The target is a DUF4362 domain-containing protein from Bacillales.

Target sequence: MLLGCQQENETSNPKKIYSTEDVKESDVVDRHGEISNIDIFETFIDHVRSGVKDEIRISVYTTEGDPIFHNLNYDVNKIQYTYDNSQDVYAGTGKGKESTSCSNIESRNTENGVEYYLTECTSEVGNSFYFRVSN

Starting nanobody sequence: QVQLAESGGGLVQPGGSLRLSCSASGGDFKYALMGWYRQAPGKQRELVASIFPVSDTNTNYADSVKGRFTISRDNVEKRVYLEMNNLKPEDTAVYYCNAFYRNGDYWGQGTQVTVSS

The predicted pose of the binder on its target:
Amino acid sequence: MLLGCQQENETSNPKKIYSTEDVKESDVVDRHGEISNIDIFETFIDHVRSGVKDEIRISVYTTEGDPIFHNLNYDVNKIQYTYDNSQDVYAGTGKGKESTSCSNIESRNTENGVEYYLTECTSEVGNSFYFRVSN
Amino acid sequence: QVQLAESGGGLVQPGGSLRLSCSASGGDFKYALMGWYRQAPGKQRELVASIFPVSDTNTNYADSVKGRFTISRDNVEKRVYLEMNNLKPEDTAVYYCNAFYRNGDYWGQGTQVTVSS
Repeated sequence: MLLGCQQENETSNPKKIYSTEDVKESDVVDRHGEISNIDIFETFIDHVRSGVKDEIRISVYTTEGDPIFHNLNYDVNKIQYTYDNSQDVYAGTGKGKESTSCSNIESRNTENGVEYYLTECTSEVGNSFYFRVSN
Repeated sequence: QVQLAESGGGLVQPGGSLRLSCSASGGDFKYALMGWYRQAPGKQRELVASIFPVSDTNTNYADSVKGRFTISRDNVEKRVYLEMNNLKPEDTAVYYCNAFYRNGDYWGQGTQVTVSS
């Protein structure tokens, strides 16, 4: 059973692009501008504004189909942000997880939607978070 | 202090192509949101294209330029480009490079693009 179980699954699903670490039902997912579970993100924003703890992950796919993970953990005082490009084949020497602590998440209106970014972060890693919610 | 300098503007016939370049100095270019804006006479400045920090997979385009214009960045040389194809008279404007960095906007001086017979 264990000797061949993974090989049989792979032959039946040639288009499977999920990583093993993996997009969860609770993730916000951005596939080249098409966003799933946007209500989870909107709830997170509401919780930050109302001082309620919350944690989300935003999974953003590269052009090559590799996921980049953005973890936001609001603990009422700060937003703990983790950028994870461990799965990005083209990341080179910048591959891995990096974290920072930020004071706020802010937005600006644009012609094509609302763009969200982190402010007052302890390191510039926080600038890796820039998320557009399309109209 | 971030400083931006555009080049590559000029006069071109409808259907033609131009490539704009913007060089950046100061700050940490990798962490800047880079963009191209344009302003036609008597109109407000509008976003043409932007490219998100760090990764080049997240871009934003105005509807009027989708499929014709391509933004790209070179984090080593600290440059951002706008490849403009199939140019139309309504693309005539001053084009400005923009950087959004550490919660501030920085602007270049602009480069004129004129699309005319």

All structures and binding effects described here were computed, not measured, and would need confirming by experiment.

## Candidate 1: positions 31, 52 and 102

Changing the nanobody's Tyr31 to His, Phe52 to Ile and Arg102 to His gave a candidate that ranked lower than its parent, the starting design. In the parent, Tyr31 in CDR1 lay against the target's helical Glu124, Val125 and Asn127, Phe52 in CDR2 met target Tyr130, and Arg102 in CDR3 formed a salt bridge with Glu124. The smaller side chains may have covered this surface less well, but the candidate could not be placed reliably.

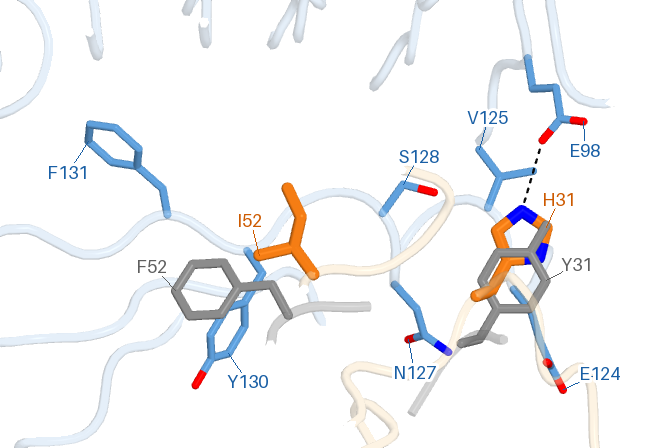
Tyr31 to His and Phe52 to Ile, with old side chains gray, new ones orange and target residues, including Glu124, Asn127 and Tyr130, blue. In every panel, a dashed line is a polar contact in that particular model; only those that persist from model to model count as bonds in the text.

## Candidate 2: positions 33, 59 and 100

The modelled interaction got weaker with Leu33 to Phe, Thr59 to Trp and Phe100 to Val. Leu33 in CDR1 had rested on the target's Tyr130, Thr59 in CDR2 had grazed its Arg132, and Phe100 in CDR3 had covered its strand residues Arg108 and Tyr117. No dependable pose emerged, leaving crowding by the larger residues and loss of the Phe100 ring as possible causes.

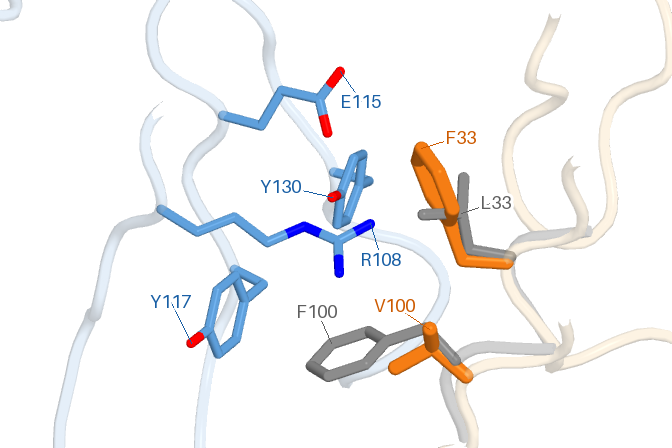
Phe100 to Val and Leu33 to Phe, laid onto the parent's pose beside target Arg108, Tyr117 and Tyr130.

## Candidate 3: positions 54, 101 and 102

Val54 to Asn, Tyr101 to Asn and Arg102 to Lys were together inferior by the score. Val54 in CDR2 had touched the target's Ser128, while Tyr101 and Arg102 held its Glu124 through a hydrogen bond and a salt bridge. Lysine kept the positive charge, but the model was too uncertain to show whether the bridge survived.

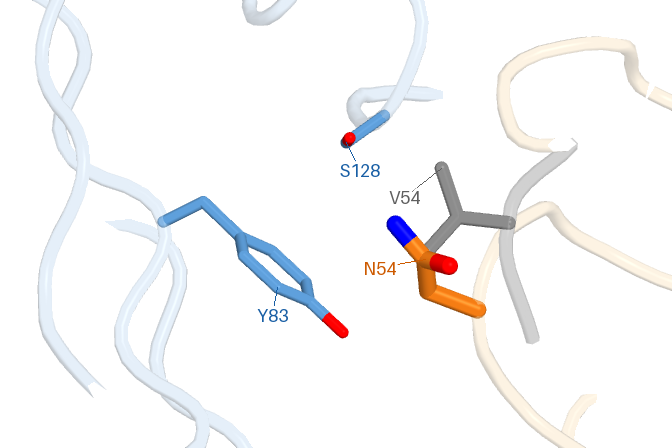
Val54 to Asn beside the target's Tyr83 and Ser128.

## Candidate 4: positions 100 and 105

Two CDR3 replacements, Phe100 to Lys and Asp105 to Glu, were expected to reduce affinity, so the starting design remained the parent. Both original residues had engaged the target's Arg108, the ring by packing and the carboxylate by a salt bridge. The new contacts were unresolved, but lysine could have been repelled by that arginine, and the longer glutamate could have misaligned the bridge.

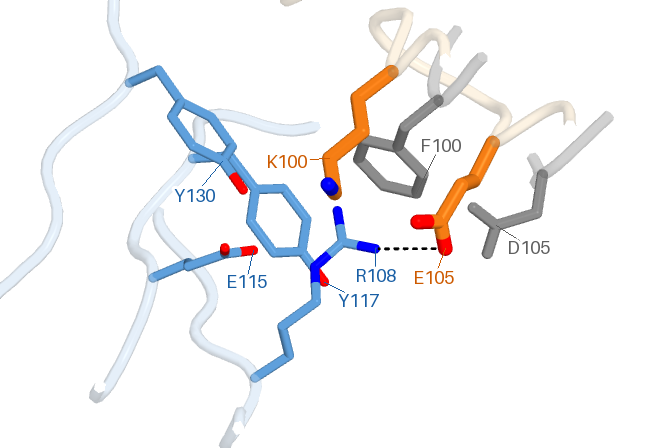
Phe100 to Lys and Asp105 to Glu near target Arg108, Glu115 and Tyr117.

## Candidate 5: positions 54, 101 and 102

With Val54 to Gln, Tyr101 to Phe and Arg102 to Ala, the candidate ranked higher and became the parent. Gln54 kept the packing against target Ser128, added a hydrogen bond to it and reached target Tyr83. In CDR3, the hydrogen bond and salt bridge to the target's Glu124 disappeared, leaving Phe101 brushing its Asn127 and Ala102 against its Thr119. Those polar links were evidently dispensable in this combination. Glutamine's length and amide offer a plausible source of the gain, although it was not tested alone.

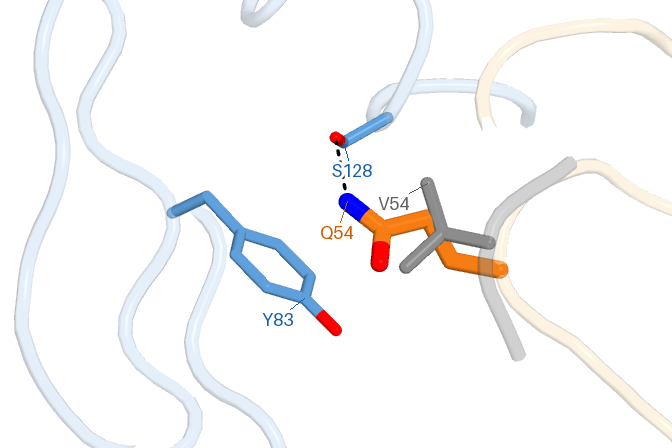
Val54 to Gln with the target's Tyr83 and Ser128.

## Candidate 6: positions 31, 33 and 58

Tyr31 to Asn, Leu33 to Trp and Asn58 to Gln made the modelled interaction much weaker. Asn58 in CDR2 had no stable partner, whereas Tyr31 covered the target's helix and Leu33 met its Tyr130. Asparagine may have been too small for the first site or tryptophan too bulky for the second, though there was no trustworthy pose to check.

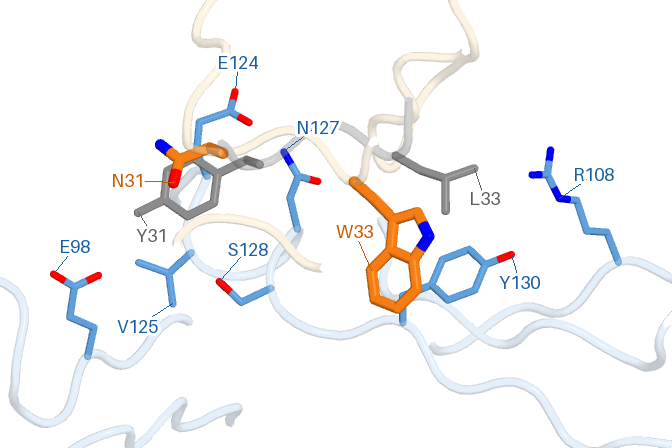
Tyr31 to Asn and Leu33 to Trp near target Glu124, Val125, Asn127 and Tyr130.

## Candidate 7: positions 52 and 105

The candidate carrying Phe52 to Ile and Asp105 to Gly ranked far lower. In the parent, Phe52 lay against the target's Tyr130 and Arg132, and Asp105 only skimmed its Arg108. A branched side chain may have substituted poorly for the flat ring, and glycine may have loosened CDR3, but the binding geometry remained undetermined.

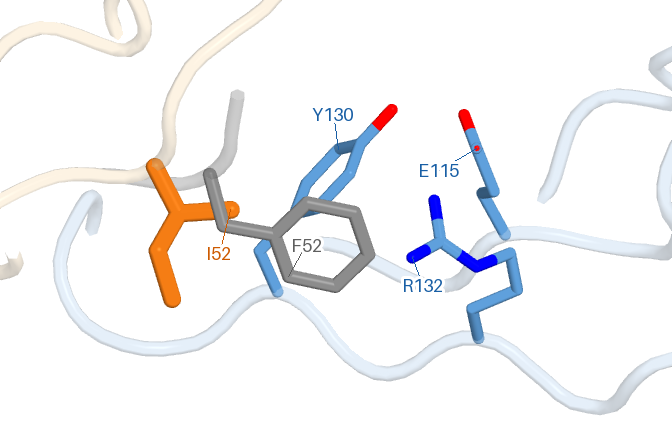
Phe52 to Ile beside target Glu115, Tyr130 and Arg132.

## Candidate 8: positions 28 and 100

Asp28 to Val with Phe100 to Tyr was expected to reduce affinity sharply. Asp28 in CDR1 had sat near the like-charged target Glu124, and Phe100 had nestled among the target's Arg108, Tyr117 and Tyr130. Any relief of repulsion was apparently outweighed, perhaps by the difficulty of fitting a hydroxyl there or by a change in CDR1 shape. The candidate found no convincing placement.

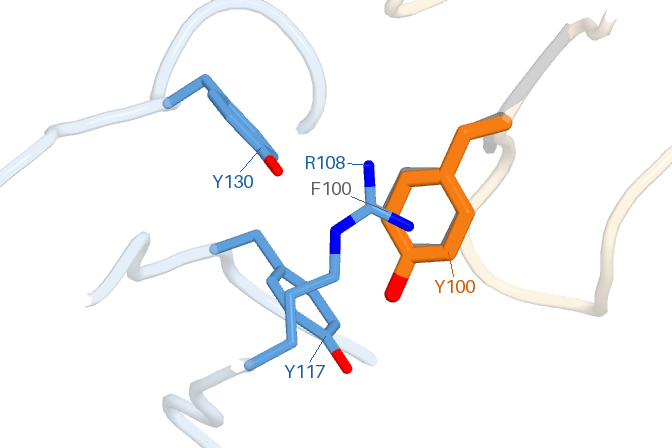
Phe100 to Tyr, overlaid on the parent's pose among target Arg108, Tyr117 and Tyr130.

## Candidate 9: positions 31, 52 and 57

Combining Tyr31 to Thr, Phe52 to Pro and Thr57 to Val proved far inferior by the score. Thr57 in CDR2 had made only glancing contact with target Thr63. The likelier cost was removing the aromatic rings that met the target's helix and Tyr130, possibly compounded by proline's constraint on the backbone. The new contacts could not be assigned.

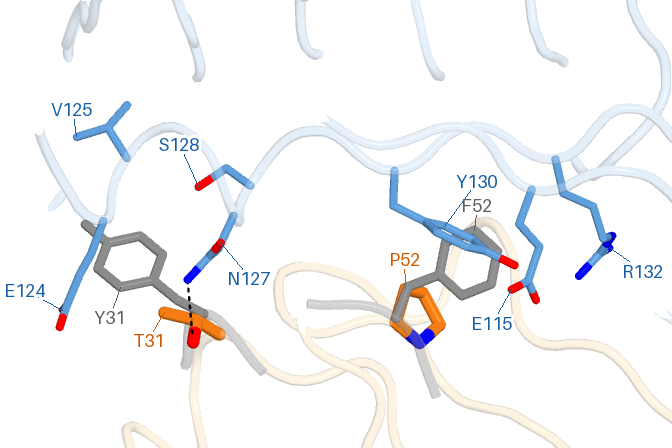
Tyr31 to Thr and Phe52 to Pro with target Glu124, Val125, Tyr130 and Arg132.

## Candidate 10: positions 28 and 52

After Asp28 to Phe and Phe52 to Ile, the modelled interaction was weaker. These removed the negative charge near target Glu124 and the ring against target Tyr130 and Arg132, and left the pose uncertain. Every candidate with Ile52 had now lost ground, which suggests a poor fit, although other replacements always accompanied it.

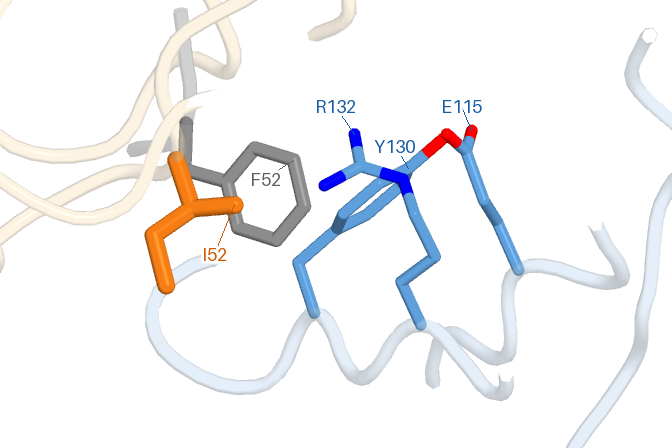
Phe52 to Ile near the target's Glu115, Tyr130 and Arg132.

## Candidate 11: positions 31 and 53

Tyr31 to Asn paired with Pro53 to Ala ranked much lower. Pro53 had leaned on the target's Tyr130 and probably helped to shape CDR2, while Tyr31 had offered a broad face to the target's helix. Both replacements reduced the surface available for packing, but without a credible pose neither could be singled out.

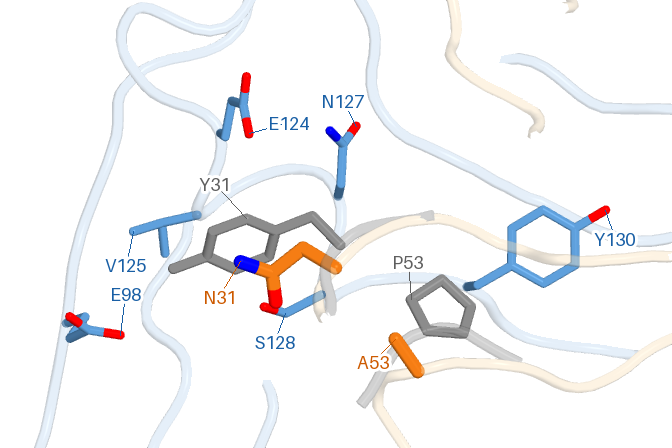
Tyr31 to Asn and Pro53 to Ala, placed on the parent's pose near target Glu124, Val125, Asn127 and Tyr130.

## Candidate 12: positions 28, 52 and 54

For Asp28 to Asn, Phe52 to Arg and Gln54 to Met, the prediction was greatly reduced affinity. The first neutralized the charge near target Glu124, the second exchanged the ring beside target Tyr130 and Arg132 for a cation, and the third removed the amide that bonded to target Ser128. Where the new side chains settled was unclear, and the fifth candidate remained the parent.

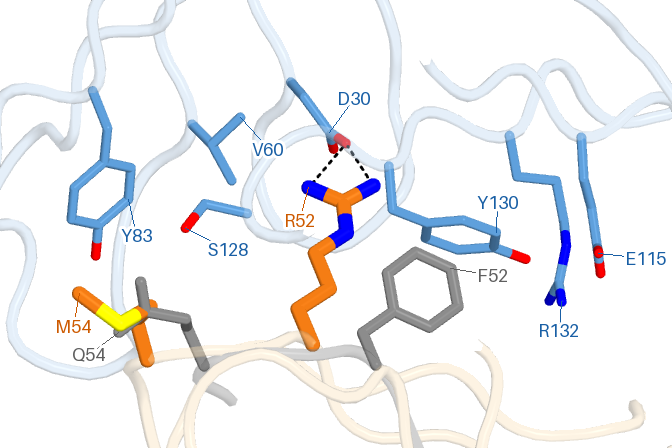
Gln54 to Met and Phe52 to Arg with target Asp30, Tyr83, Ser128 and Tyr130.

## Candidate 13: positions 52 and 103

Phe52 to Arg and Asn103 to Pro made the modelled interaction much stronger, and both were carried forward. Arg52 formed a salt bridge with the target's strand residue Asp30, lay along its Val60 and Tyr130, and hydrogen-bonded to the Tyr130 backbone. Arginine plausibly suited this site because its stem could pack while its charged tip reached the acid. In CDR3, Pro103 just grazed target Tyr117, where Asn103 had lacked a steady contact.

The pose also shifted. The nanobody's Tyr31 and Gln54 gained hydrogen bonds to target Glu98, and Pro53 moved from target Tyr130 to Ser128, while Tyr31 left target Asn127 and Phe100 left Tyr130. Since the preceding candidate also had Arg52, any benefit from it seems to have depended on context, perhaps on keeping Gln54 or adding Pro103.

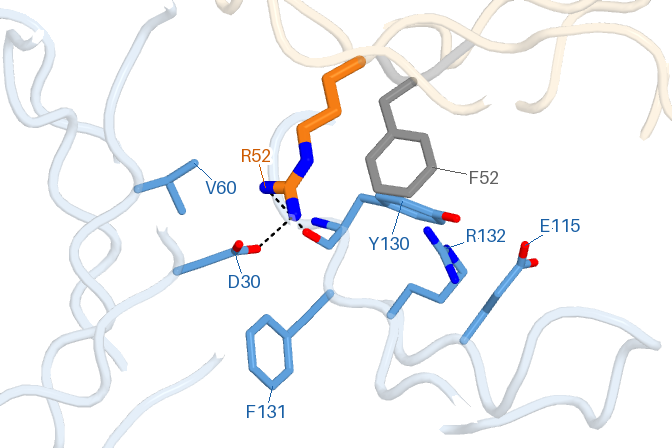
Phe52 to Arg among the target's Asp30, Val60, Tyr130 and Arg132.

## Candidate 14: positions 27, 100 and 101

Gly27 to Arg, Phe100 to Tyr and Phe101 to Tyr gave a candidate inferior by the score to the new parent. Yet Arg27 in CDR1 turned a faint contact with target Glu124 into a salt bridge. Tyr100 hydrogen-bonded to the target's Arg108 and Glu115, trading packing on its Tyr117 for Tyr130, while Tyr101 settled against target Asn127 and Pro103 against Tyr117.

Meanwhile, the nanobody's Ser55, Thr57 and Asn58 lost hydrogen bonds to target Asp88, Thr63 and His32, respectively. These mixed changes do not clearly explain the result, though the new polar contacts may not have repaid the cost of shedding water.

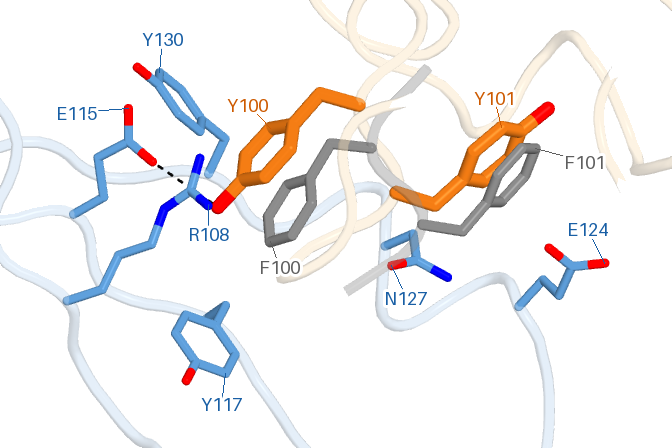
Phe100 to Tyr and Phe101 to Tyr with target Arg108, Glu115, Asn127 and Tyr130.

## Candidate 15: positions 31, 58 and 105

With Tyr31 to Gly, Asn58 to Leu and Asp105 to Arg, the design ranked far lower. Glycine removed the side chain that linked the target's Glu98 and helix. Leucine lacked the amide of Asn58, which had bonded to target His32 and the Tyr61 backbone. Arg105 reversed the charge that had paired with target Arg108. Any of these could have contributed, and no clear binding mode emerged.

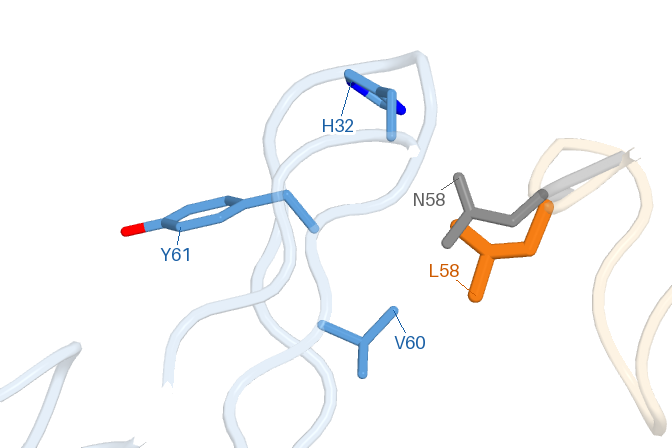
Asn58 to Leu, superimposed on the parent's pose beside target His32, Val60 and Tyr61.

## Candidate 16: positions 33 and 100

Leu33 to Ser and Phe100 to His were expected to reduce affinity substantially. Both put smaller, more polar residues at packing sites, where Leu33 had met target Tyr130 and Phe100 had met target Arg108 and Tyr117. Lost hydrophobic contact is a reasonable reading, although the complex could not be modelled with confidence.

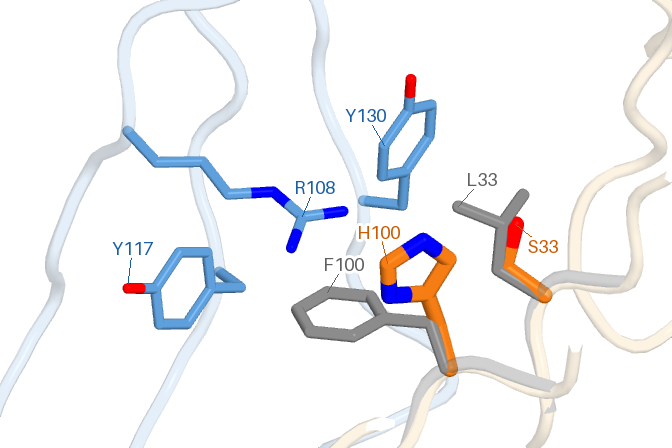
Phe100 to His and Leu33 to Ser, laid onto the parent's pose with target Arg108, Tyr117 and Tyr130.

## Candidate 17: positions 33, 55 and 101

Leu33 to Phe, Ser55 to Ile and Phe101 to Arg left the modelled interaction much weaker. Phe33 still met target Tyr130, and Arg101 replaced a light touch on target Glu124 with a salt bridge. Ser55, however, had bonded to the target's Asp88 and fitted against its Ala91, whereas Ile55 only skimmed its Asn85 and Asp88. Nearby, Gln54 lost its packing on target Ser128, and Asn58 and Asn60 lost hydrogen bonds to target His32 and Arg132. The bulkier isoleucine may have unsettled CDR2 as a whole.

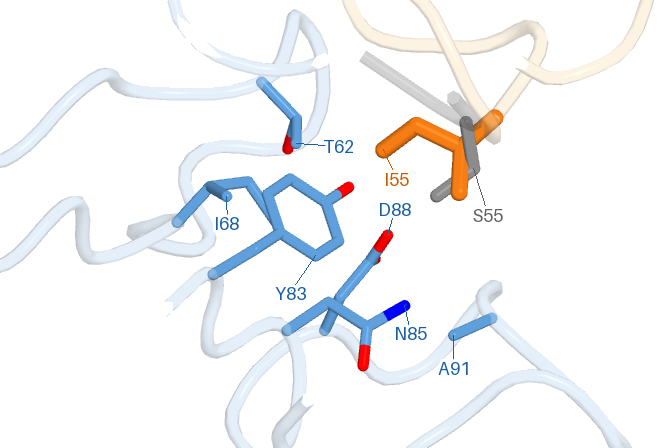
Ser55 to Ile near the target's Asn85, Asp88 and Ala91.

## Candidate 18: positions 32, 58 and 104

The combination of Ala32 to Phe, Asn58 to Val and Gly104 to Arg was superior by the score and was kept. None of the new residues, one in each CDR, held a steady contact with the target. Val58 gave up the hydrogen bonds to target His32 and the Tyr61 backbone, and Ser55 and Thr57 lost theirs to target Asp88 and Thr63, while Phe101 gained packing on target Asn127. The contacts do not account for the improvement, which may reflect loop conformation.

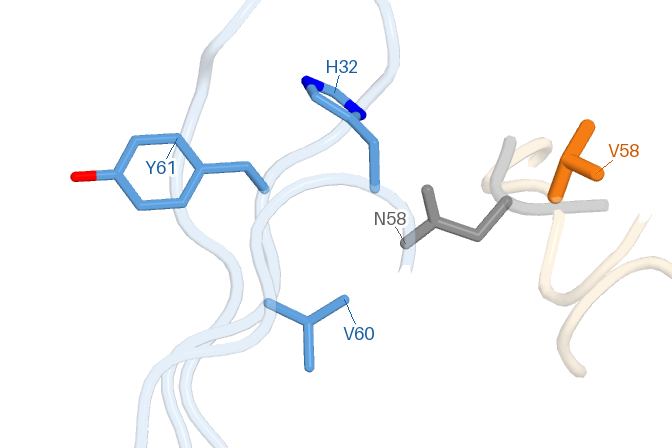
Asn58 to Val beside the target's His32, Val60 and Tyr61.

## The best design and what the target favors

The eighteenth candidate was the best overall, ranking far higher than the start, with a confidently predicted interface. It carried Ala32 to Phe, Phe52 to Arg, Val54 to Gln, Asn58 to Val, Tyr101 to Phe, Arg102 to Ala, Asn103 to Pro and Gly104 to Arg.

Final nanobody sequence: QVQLAESGGGLVQPGGSLRLSCSASGGDFKYFLMGWYRQAPGKQRELVASIRPQSDTVTNYADSVKGRFTISRDNVEKRVYLEMNNLKPEDTAVYYCNAFFAPRDYWGQGTQVTVSS

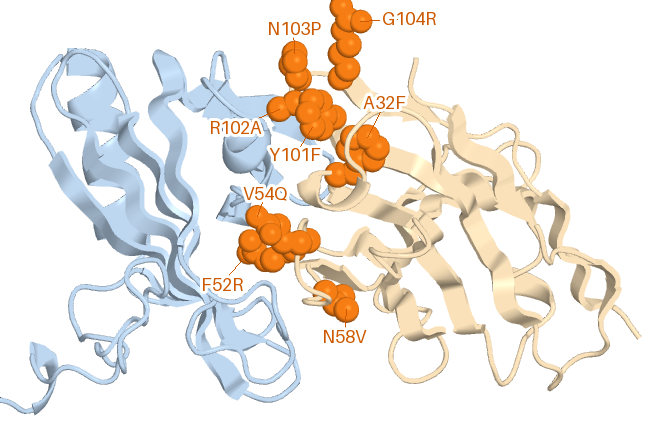
The whole final complex, with the target pale blue, the nanobody pale orange and side chains that differ from the start as orange spheres.

Because replacements always came in groups, the preferences at single positions are inferences. In CDR2, the predictions favor long polar side chains that also pack: Arg52 for the target's Asp30, Val60 and Tyr130 backbone, and Gln54 for its Tyr83, Glu98 and Ser128, with Pro53 between them. In CDR1, they favor Tyr31, spanning target Glu98, Glu124 and Val125, and a moderately sized hydrophobic Leu33 on target Tyr130. In CDR3, they favor Phe100 against target Arg108 and Tyr117, an acidic Asp105 paired with that arginine, Phe101 on the target's helix, and compact Ala102 and Pro103 against Tyr117.

The predictions argue against shrinking the nanobody's Tyr31, replacing its Leu33, Phe100 or Asp105, or adding bulk at Ser55. They also give little reason to pursue polar contacts for their own sake: new salt bridges to target Glu124 appeared in lower-ranked candidates, while the best design did without several of its parent's CDR2 hydrogen bonds.